# Reading a minibinder interface on a DUF3168 protein

The surface this binder covers joins a short stretch of helix, several strands and loops, and a leucine-rich C-terminal tail. It belongs to a DUF3168 domain-containing protein from Micromonosporaceae, and the binder is a helical minibinder of 90 residues. Every structure and outcome here is computed, not measured.

Target: MATEYTYYSAADLTTDRLRSLVAASLAGAATSDGTVVREGLSAFAWRVDPGEEATAPTLFGFEHRVTVRFRFSSVRPDLEEHNTALMVGAVLALVDRTGADSVLLFNGEEAVLQSAGGAASFAAQWEDWQSMPEVSALMSGRQVSVLAQPLL

Starting binder: QSVAEQLKIVRSHDEETKEYFREVLREIRDEMDIEGDEAYFQLAARVLRAFMRRQEERGLEEGDEDYFERAKELLEEIKRETLAELKAQQ

The predicted pose of the binder on its target:
Amino acid sequence: MATEYTYYSAADLTTDRLRSLVAASLAGAATSDGTVVREGLSAFAWRVDPGEEATAPTLFGFEHRVTVRFRFSSVRPDLEEHNTALMVGAVLALVDRTGADSVLLFNGEEAVLQSAGGAASFAAQWEDWQSMPEVSALMSGRQVSVLAQPLL
Amino acid sequence: QSVAEQLKIVRSHDEETKEYFREVLREIRDEMDIEGDEAYFQLAARVLRAFMRRQEERGLEEGDEDYFERAKELLEEIKRETLAELKAQQ
């Protein structure tokens, strides 16, 4: 199974605005269907429809307005750290720009980054944040804490 | 009850059991090729409900001397049954 992170947010952004911000942050190209693509990473970003159901916003207690799904290539582990740092940079840019509550889940099972009150917190228990220097550099000045988890 | 409500009701303090629960979920997901966060949360709620029911039926409580070993046995039973049920639905 390919590595996937999903970002859920209360940010009041249109699909086009969200996609523009994500594309800029990833230095990626938008395809004809609106997917943002770069080598080894795809991002699917959208404003949710009324009635679209998502468990994570309910678990973490915020209104679900937008989603960004990041998919990493399983055959390019050489790009994983750099693309992870770009993804984290995109998430931080969204948090900083919007101040909205949000959560980033790894494969639907681990909360690895959460924002509340306009402040981003990195999960203290997520080993990748310490083992990936490009990501650790982005954590400077950010909170690191034990985050509530969606599965037990 | 929504999936979110089901997941919020159940809390465990035994870290080994929580990790084994997540391992069981990953095995079922991989074998059944389950994709997407929502389908995975539904699986989690299903397995969790089964686990809570069996704990109650067998009188298993956190704090029991062999809690983790007994919880692991229950989770393995649930894994086998869940896989059999899901395969029968294909």

Initially, binder helix 1 lies against target T58, L59 and the tail residues L151 and L152. Helix 2 meets the tail and target E109, while helix 3 spans target Y8, T55 and G108. All substitutions are in the binder, each made on the best design so far.

## Trial 1

Q: Is F21→Y + D30→I + Y40→I predicted to bind worse than the starting design?

A: Yes, worse, so it is dropped. Binder Y40 hydrogen-bonds to target E109, whereas isoleucine has no hydroxyl and only rests against target G108. That loss may contribute. Position 21 keeps touching target L152, and position 30 loses a marginal contact with target M1.

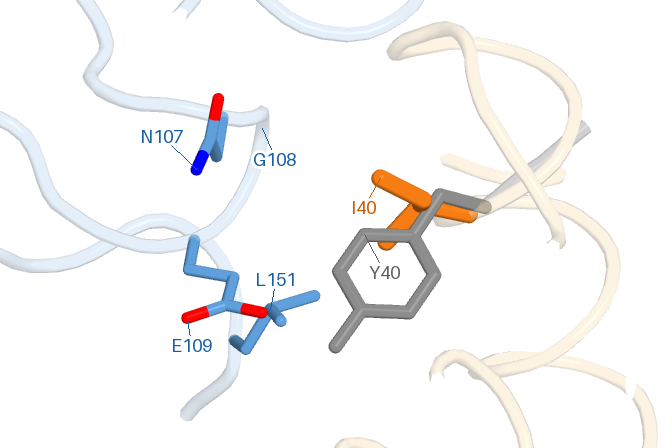
Y40→I near target G108 and E109, with the old side chain gray, the new one orange and target residues blue. These views use one predicted model apiece and draw its polar contacts as dashes; the text follows the consensus of the predictions, so the two can differ.

## Trial 2

Q: Does L7→G + D37→E + E38→D enhance, reduce or preserve predicted affinity?

A: It reduces it greatly, leaving no reliable bound structure, and is discarded. Glycine removes the binder side chain touching target L59 and L151. The acid swaps keep their charge but change reach, plausibly disturbing hydrogen bonds from binder D37 to target T6 and Y8, and from binder E38 to target T55.

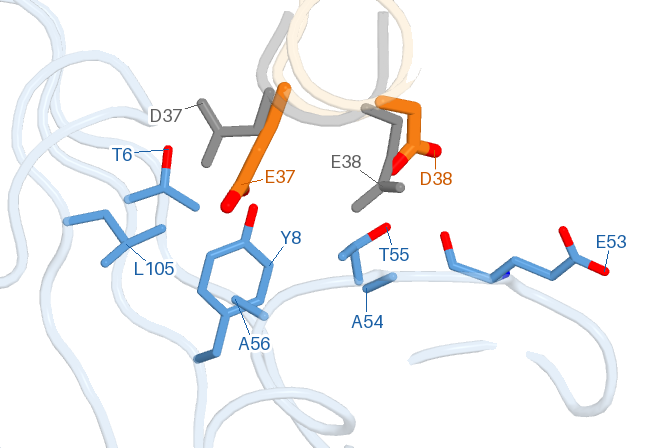
D37→E + E38→D laid onto the earlier pose, near target T6, Y8 and T55.

## Trial 3

Q: How does F21→L + R22→F + D37→N + E38→V look for predicted binding?

A: Very poor; the model cannot place it confidently, and the starting design stays. Phenylalanine cannot reproduce binder R22's hydrogen bond to the target L151 backbone, nor can valine supply E38's bonds to target T55. The individual costs are unknown.

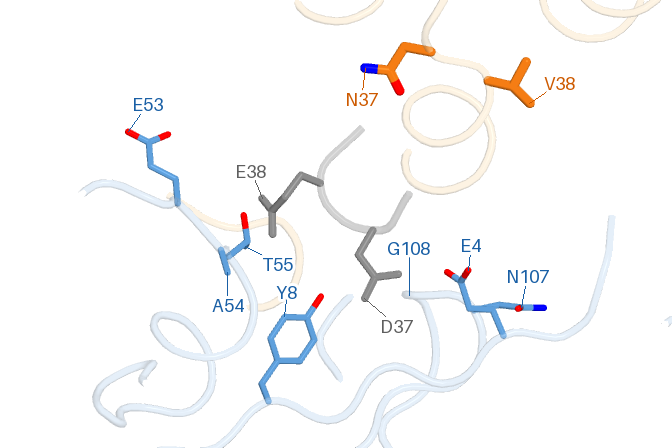
D37→N + E38→V laid onto the earlier pose, near target Y8 and T55.

## Trial 4

Q: Is V10→L + E19→K + L25→I + F51→L expected to weaken binding?

A: No, predicted binding improves, and all four substitutions carry forward. In helix 1, the longer L10 meets target L151 where valine met L152, a pairing of leucines that may bury more nonpolar surface. Binder K19 grazes target L152, while I25 and L51 make no lasting contact.

Elsewhere, binder R11 gains a hydrogen bond to the target L59 backbone, and R22 now lies against target L152. Binder L7 leaves target L59, and F21 leaves target L152. No single substitution can be credited.

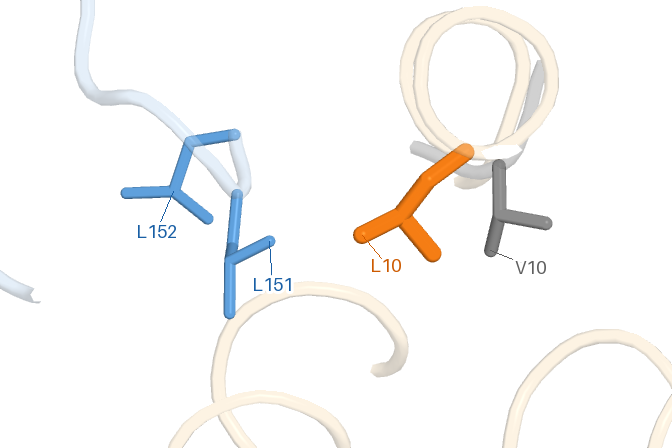
V10→L beside target L151 and L152.

## Trial 5

Q: How would you classify the predicted effect of S2→Y + A4→M + K8→H + R11→Y on affinity?

A: Strongly reducing; it yields no trustworthy complex and is set aside. Binder A4 and K8 sit against target T58 and L59, where methionine and a ring may fit poorly. Tyrosine also replaces the arginine bonded to the target L59 backbone.

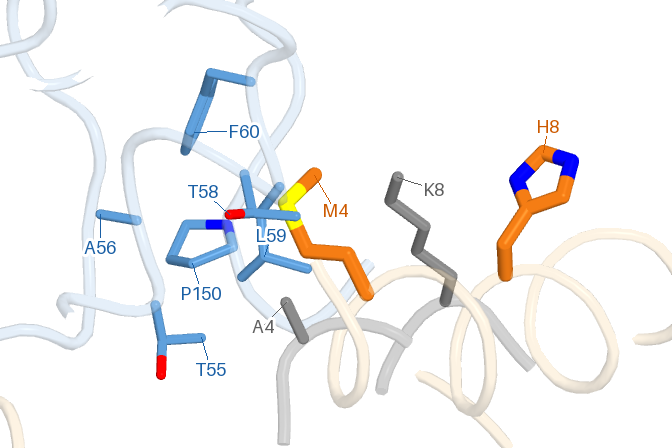
A4→M + K8→H laid onto the earlier pose, near target T58 and L59.

## Trial 6

Q: What is the predicted outlook for L10→E + R11→P + F21→M + E38→Q?

A: Binding deteriorates sharply, with no dependable placement, so nothing is kept. Glutamate puts charge where binder L10 touches nonpolar target L151, and proline probably distorts helix 1. Either could mask the effect of neutralizing binder E38 beside target T55.

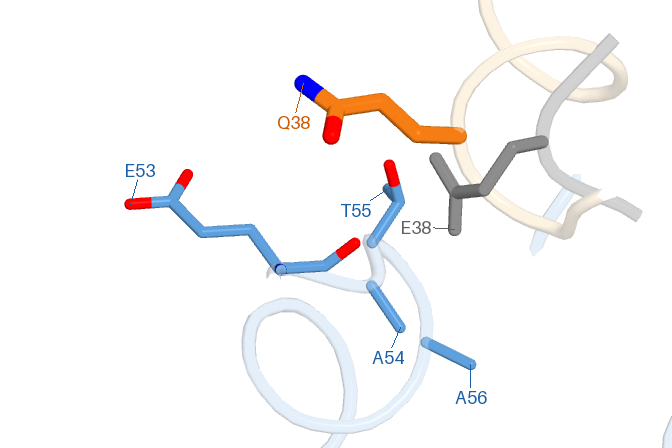
E38→Q near target A54 and T55.

## Trial 7

Q: Is L10→V + F21→Y + D37→G predicted to bind worse than the best design so far?

A: Yes, far worse, and it is dropped. Binder G37 hydrogen-bonds to target G108 through its backbone, but the bond to target Y8 disappears. Binder V10 shifts back to target L152, Y21 makes no stable contact, and R26 loses its salt bridge to target E109. These losses apparently outweigh any relief from removing an acid near target E4.

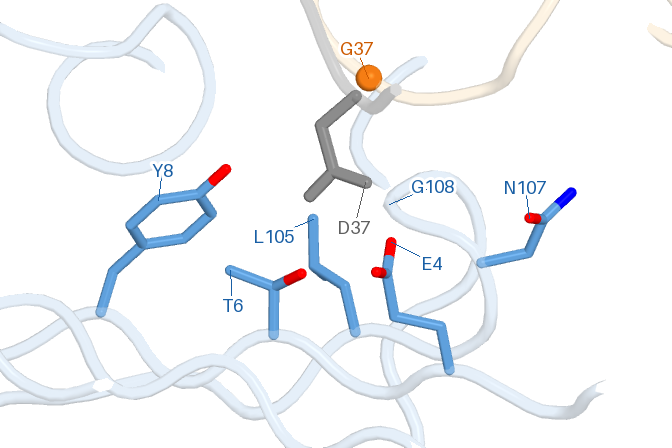
D37→G near target E4, Y8 and G108.

## Trial 8

Q: Does G63→S + Y67→N + I78→V raise, lower or preserve computed affinity?

A: It lowers it greatly, leaving the binding mode uncertain, and is discarded. These binder positions, in a loop and helix 4, have no stable target contact, so contacts do not explain the result. Smaller side chains at 67 and 78 might undermine the fold.

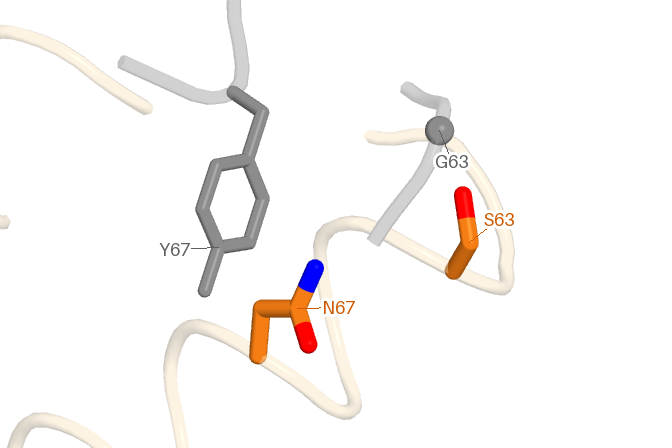
Y67→N + G63→S laid onto the earlier pose, with no target residue close enough to draw.

## Trial 9

Q: How does A4→R + L7→I + L10→V + Y40→Q look for modelled binding?

A: Very poor; no convincing complex emerges, and it is not kept. Binder L7, L10 and Y40 all touch target L151, so changing their shapes together may loosen that nonpolar cluster. Arginine also adds bulk beside target T58 and L59.

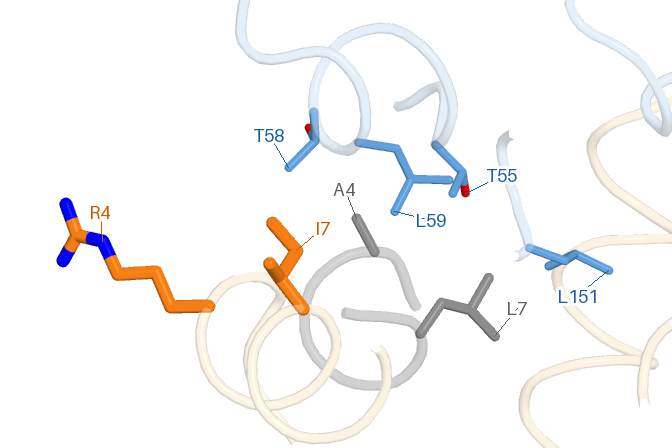
A4→R + L7→I laid onto the earlier pose, near target T58, L59 and L151.

## Trial 10

Q: Should we expect weaker binding from A4→F + R26→K + R29→P + D37→N?

A: Yes, the prediction is much weaker, without a credible placement, so it is dropped. Binder R26 and R29 both form salt bridges with target E109. Lysine keeps the charge, but proline removes it, cannot match R29's bond to the target N107 backbone, and may kink helix 2.

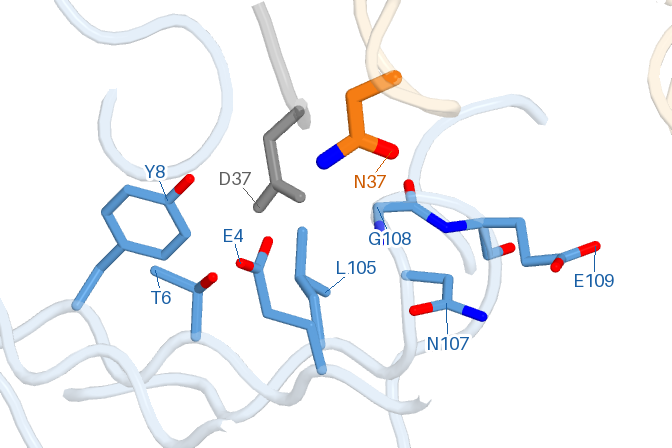
D37→N laid onto the earlier pose, near target Y8 and G108.

## Trial 11

Q: Is K18→E + D37→A + E38→Q + F41→M predicted to be affinity-enhancing, affinity-reducing or neutral?

A: Strongly affinity-reducing; its position is unresolved, and it is set aside. Binder F41 lies among target T55, L105, P150 and L151, a mostly nonpolar patch that flexible methionine may fill less well. Alanine removes D37's hydrogen-bonding group, and the charge reverses at position 18, beside target L152.

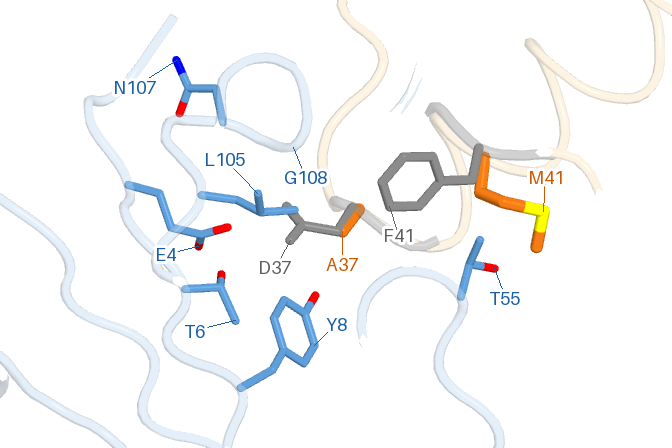
D37→A + F41→M laid onto the earlier pose, near target Y8, T55 and L105.

## Trial 12

Q: What do the predictions make of A4→V + E38→N + Y40→H?

A: Binding deteriorates badly, with no reliable arrangement, and nothing carries forward. Asparagine may be too short for binder E38's bonds to target T55. Histidine offers less surface than tyrosine to target G108, E109 and L151, and valine may crowd target T58.

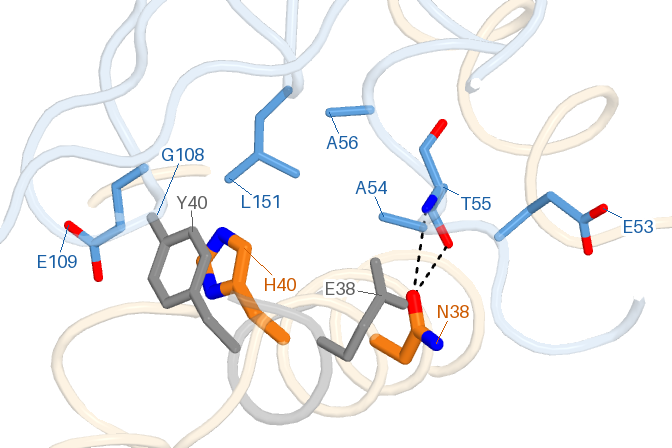
E38→N + Y40→H near target T55, G108 and E109.

## Trial 13

Q: Is A4→L + E38→N + F41→M + Q89→E a worse binder in the model?

A: Yes, far worse; it cannot be placed with confidence and is discarded. Binder E38 and F41 both meet target T55, so this set may weaken polar and nonpolar contacts at one spot. Position 4 again grows, while Q89 has no lasting target contact to lose.

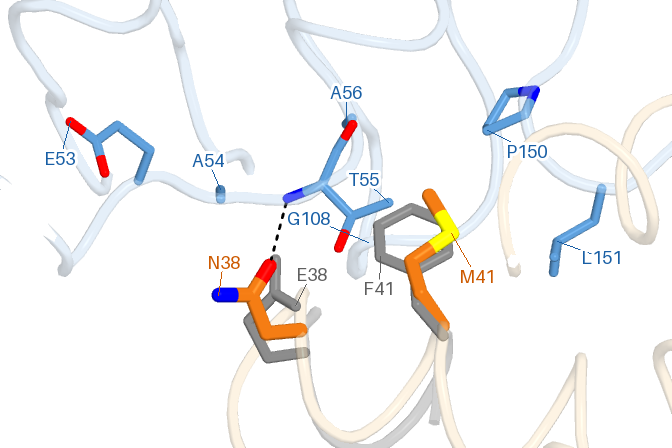
F41→M + E38→N near target T55, P150 and L151.

## Trial 14

Q: Where does Q6→E + R22→I + Q42→E fall for predicted affinity: enhancing, reducing or neutral?

A: Enhancing, and all three substitutions carry forward. Binder R22 touches target L152, whereas I22 touches both L151 and L152. A compact nonpolar side chain plausibly suits these leucines, though the change is not tested alone. Neither new glutamate contacts the target steadily.

Binder A4 also gains contact with target T55, and E35 with target M1. Binder V3 leaves target T55, and A44 leaves target L151.

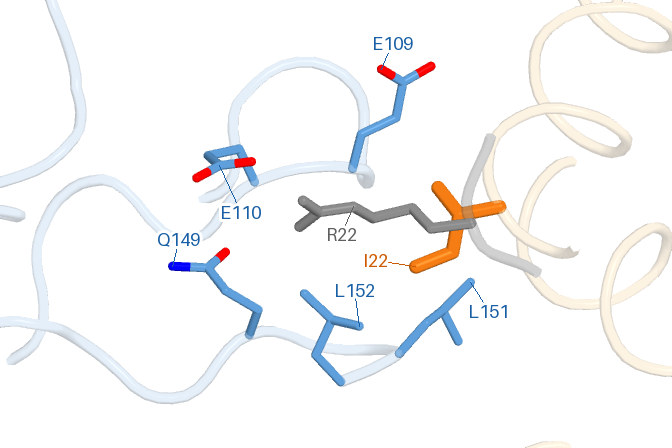
R22→I beside target L151 and L152.

## Trial 15

Q: How does A4→M + K8→N + R26→N + E35→R look for predicted binding?

A: Very poor; no dependable complex forms, and it is dropped. Asparagine cannot keep binder R26's salt bridge to target E109, and at position 8 it has less reach toward target T58 and L59. Methionine may crowd target T55 and T58, while arginine reverses the charge beside target M1.

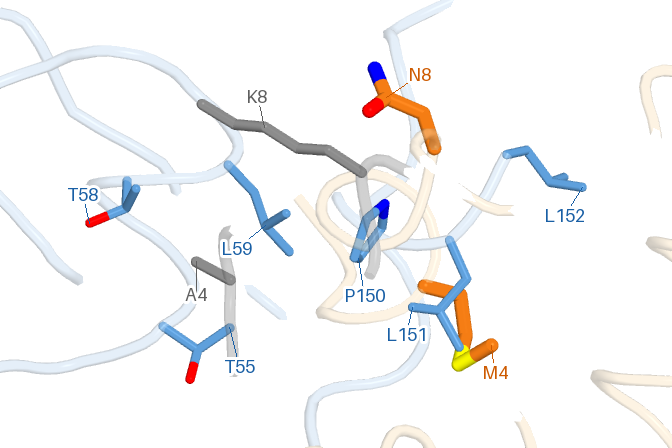
A4→M + K8→N laid onto the earlier pose, near target T55, T58 and L59.

## What the target wants

The best design overall comes from trial 14 and includes the substitutions of trial 4. It is predicted to bind far better than the start, with a confidently modelled interface.

Final binder: QSVAEELKILRSHDEETKKYFIEVIREIRDEMDIEGDEAYFELAARVLRALMRRQEERGLEEGDEDYFERAKELLEEIKRETLAELKAQQ

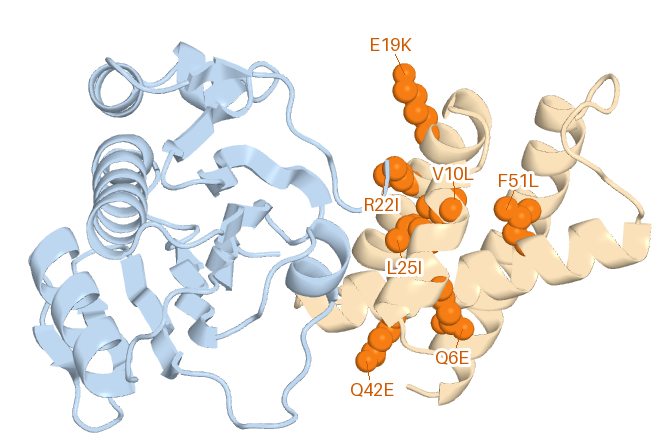
The final complex, with the target pale blue, the binder pale orange and side chains that differ from the start as orange spheres.

Because substitutions always come in groups, each preference is an inference. The predictions favor nonpolar cover for the target's tail: binder L7, L10, I22, Y40 and F41 around target L151, with I22 and K18 at target L152. Binder F41 also reaches target T55, L59, L105 and P150.

Around that center, they favor binder D37 for hydrogen bonds to target Y8 and G108, E38 for target T55, and positive R26 and R29 for target E109. Along the target's helix, they favor a small A4 and the long side chains of K8 and R11.

They argue against enlarging binder position 4, replacing D37 or E38 even conservatively, putting proline within the binding helices, and trimming large side chains that may support the fold.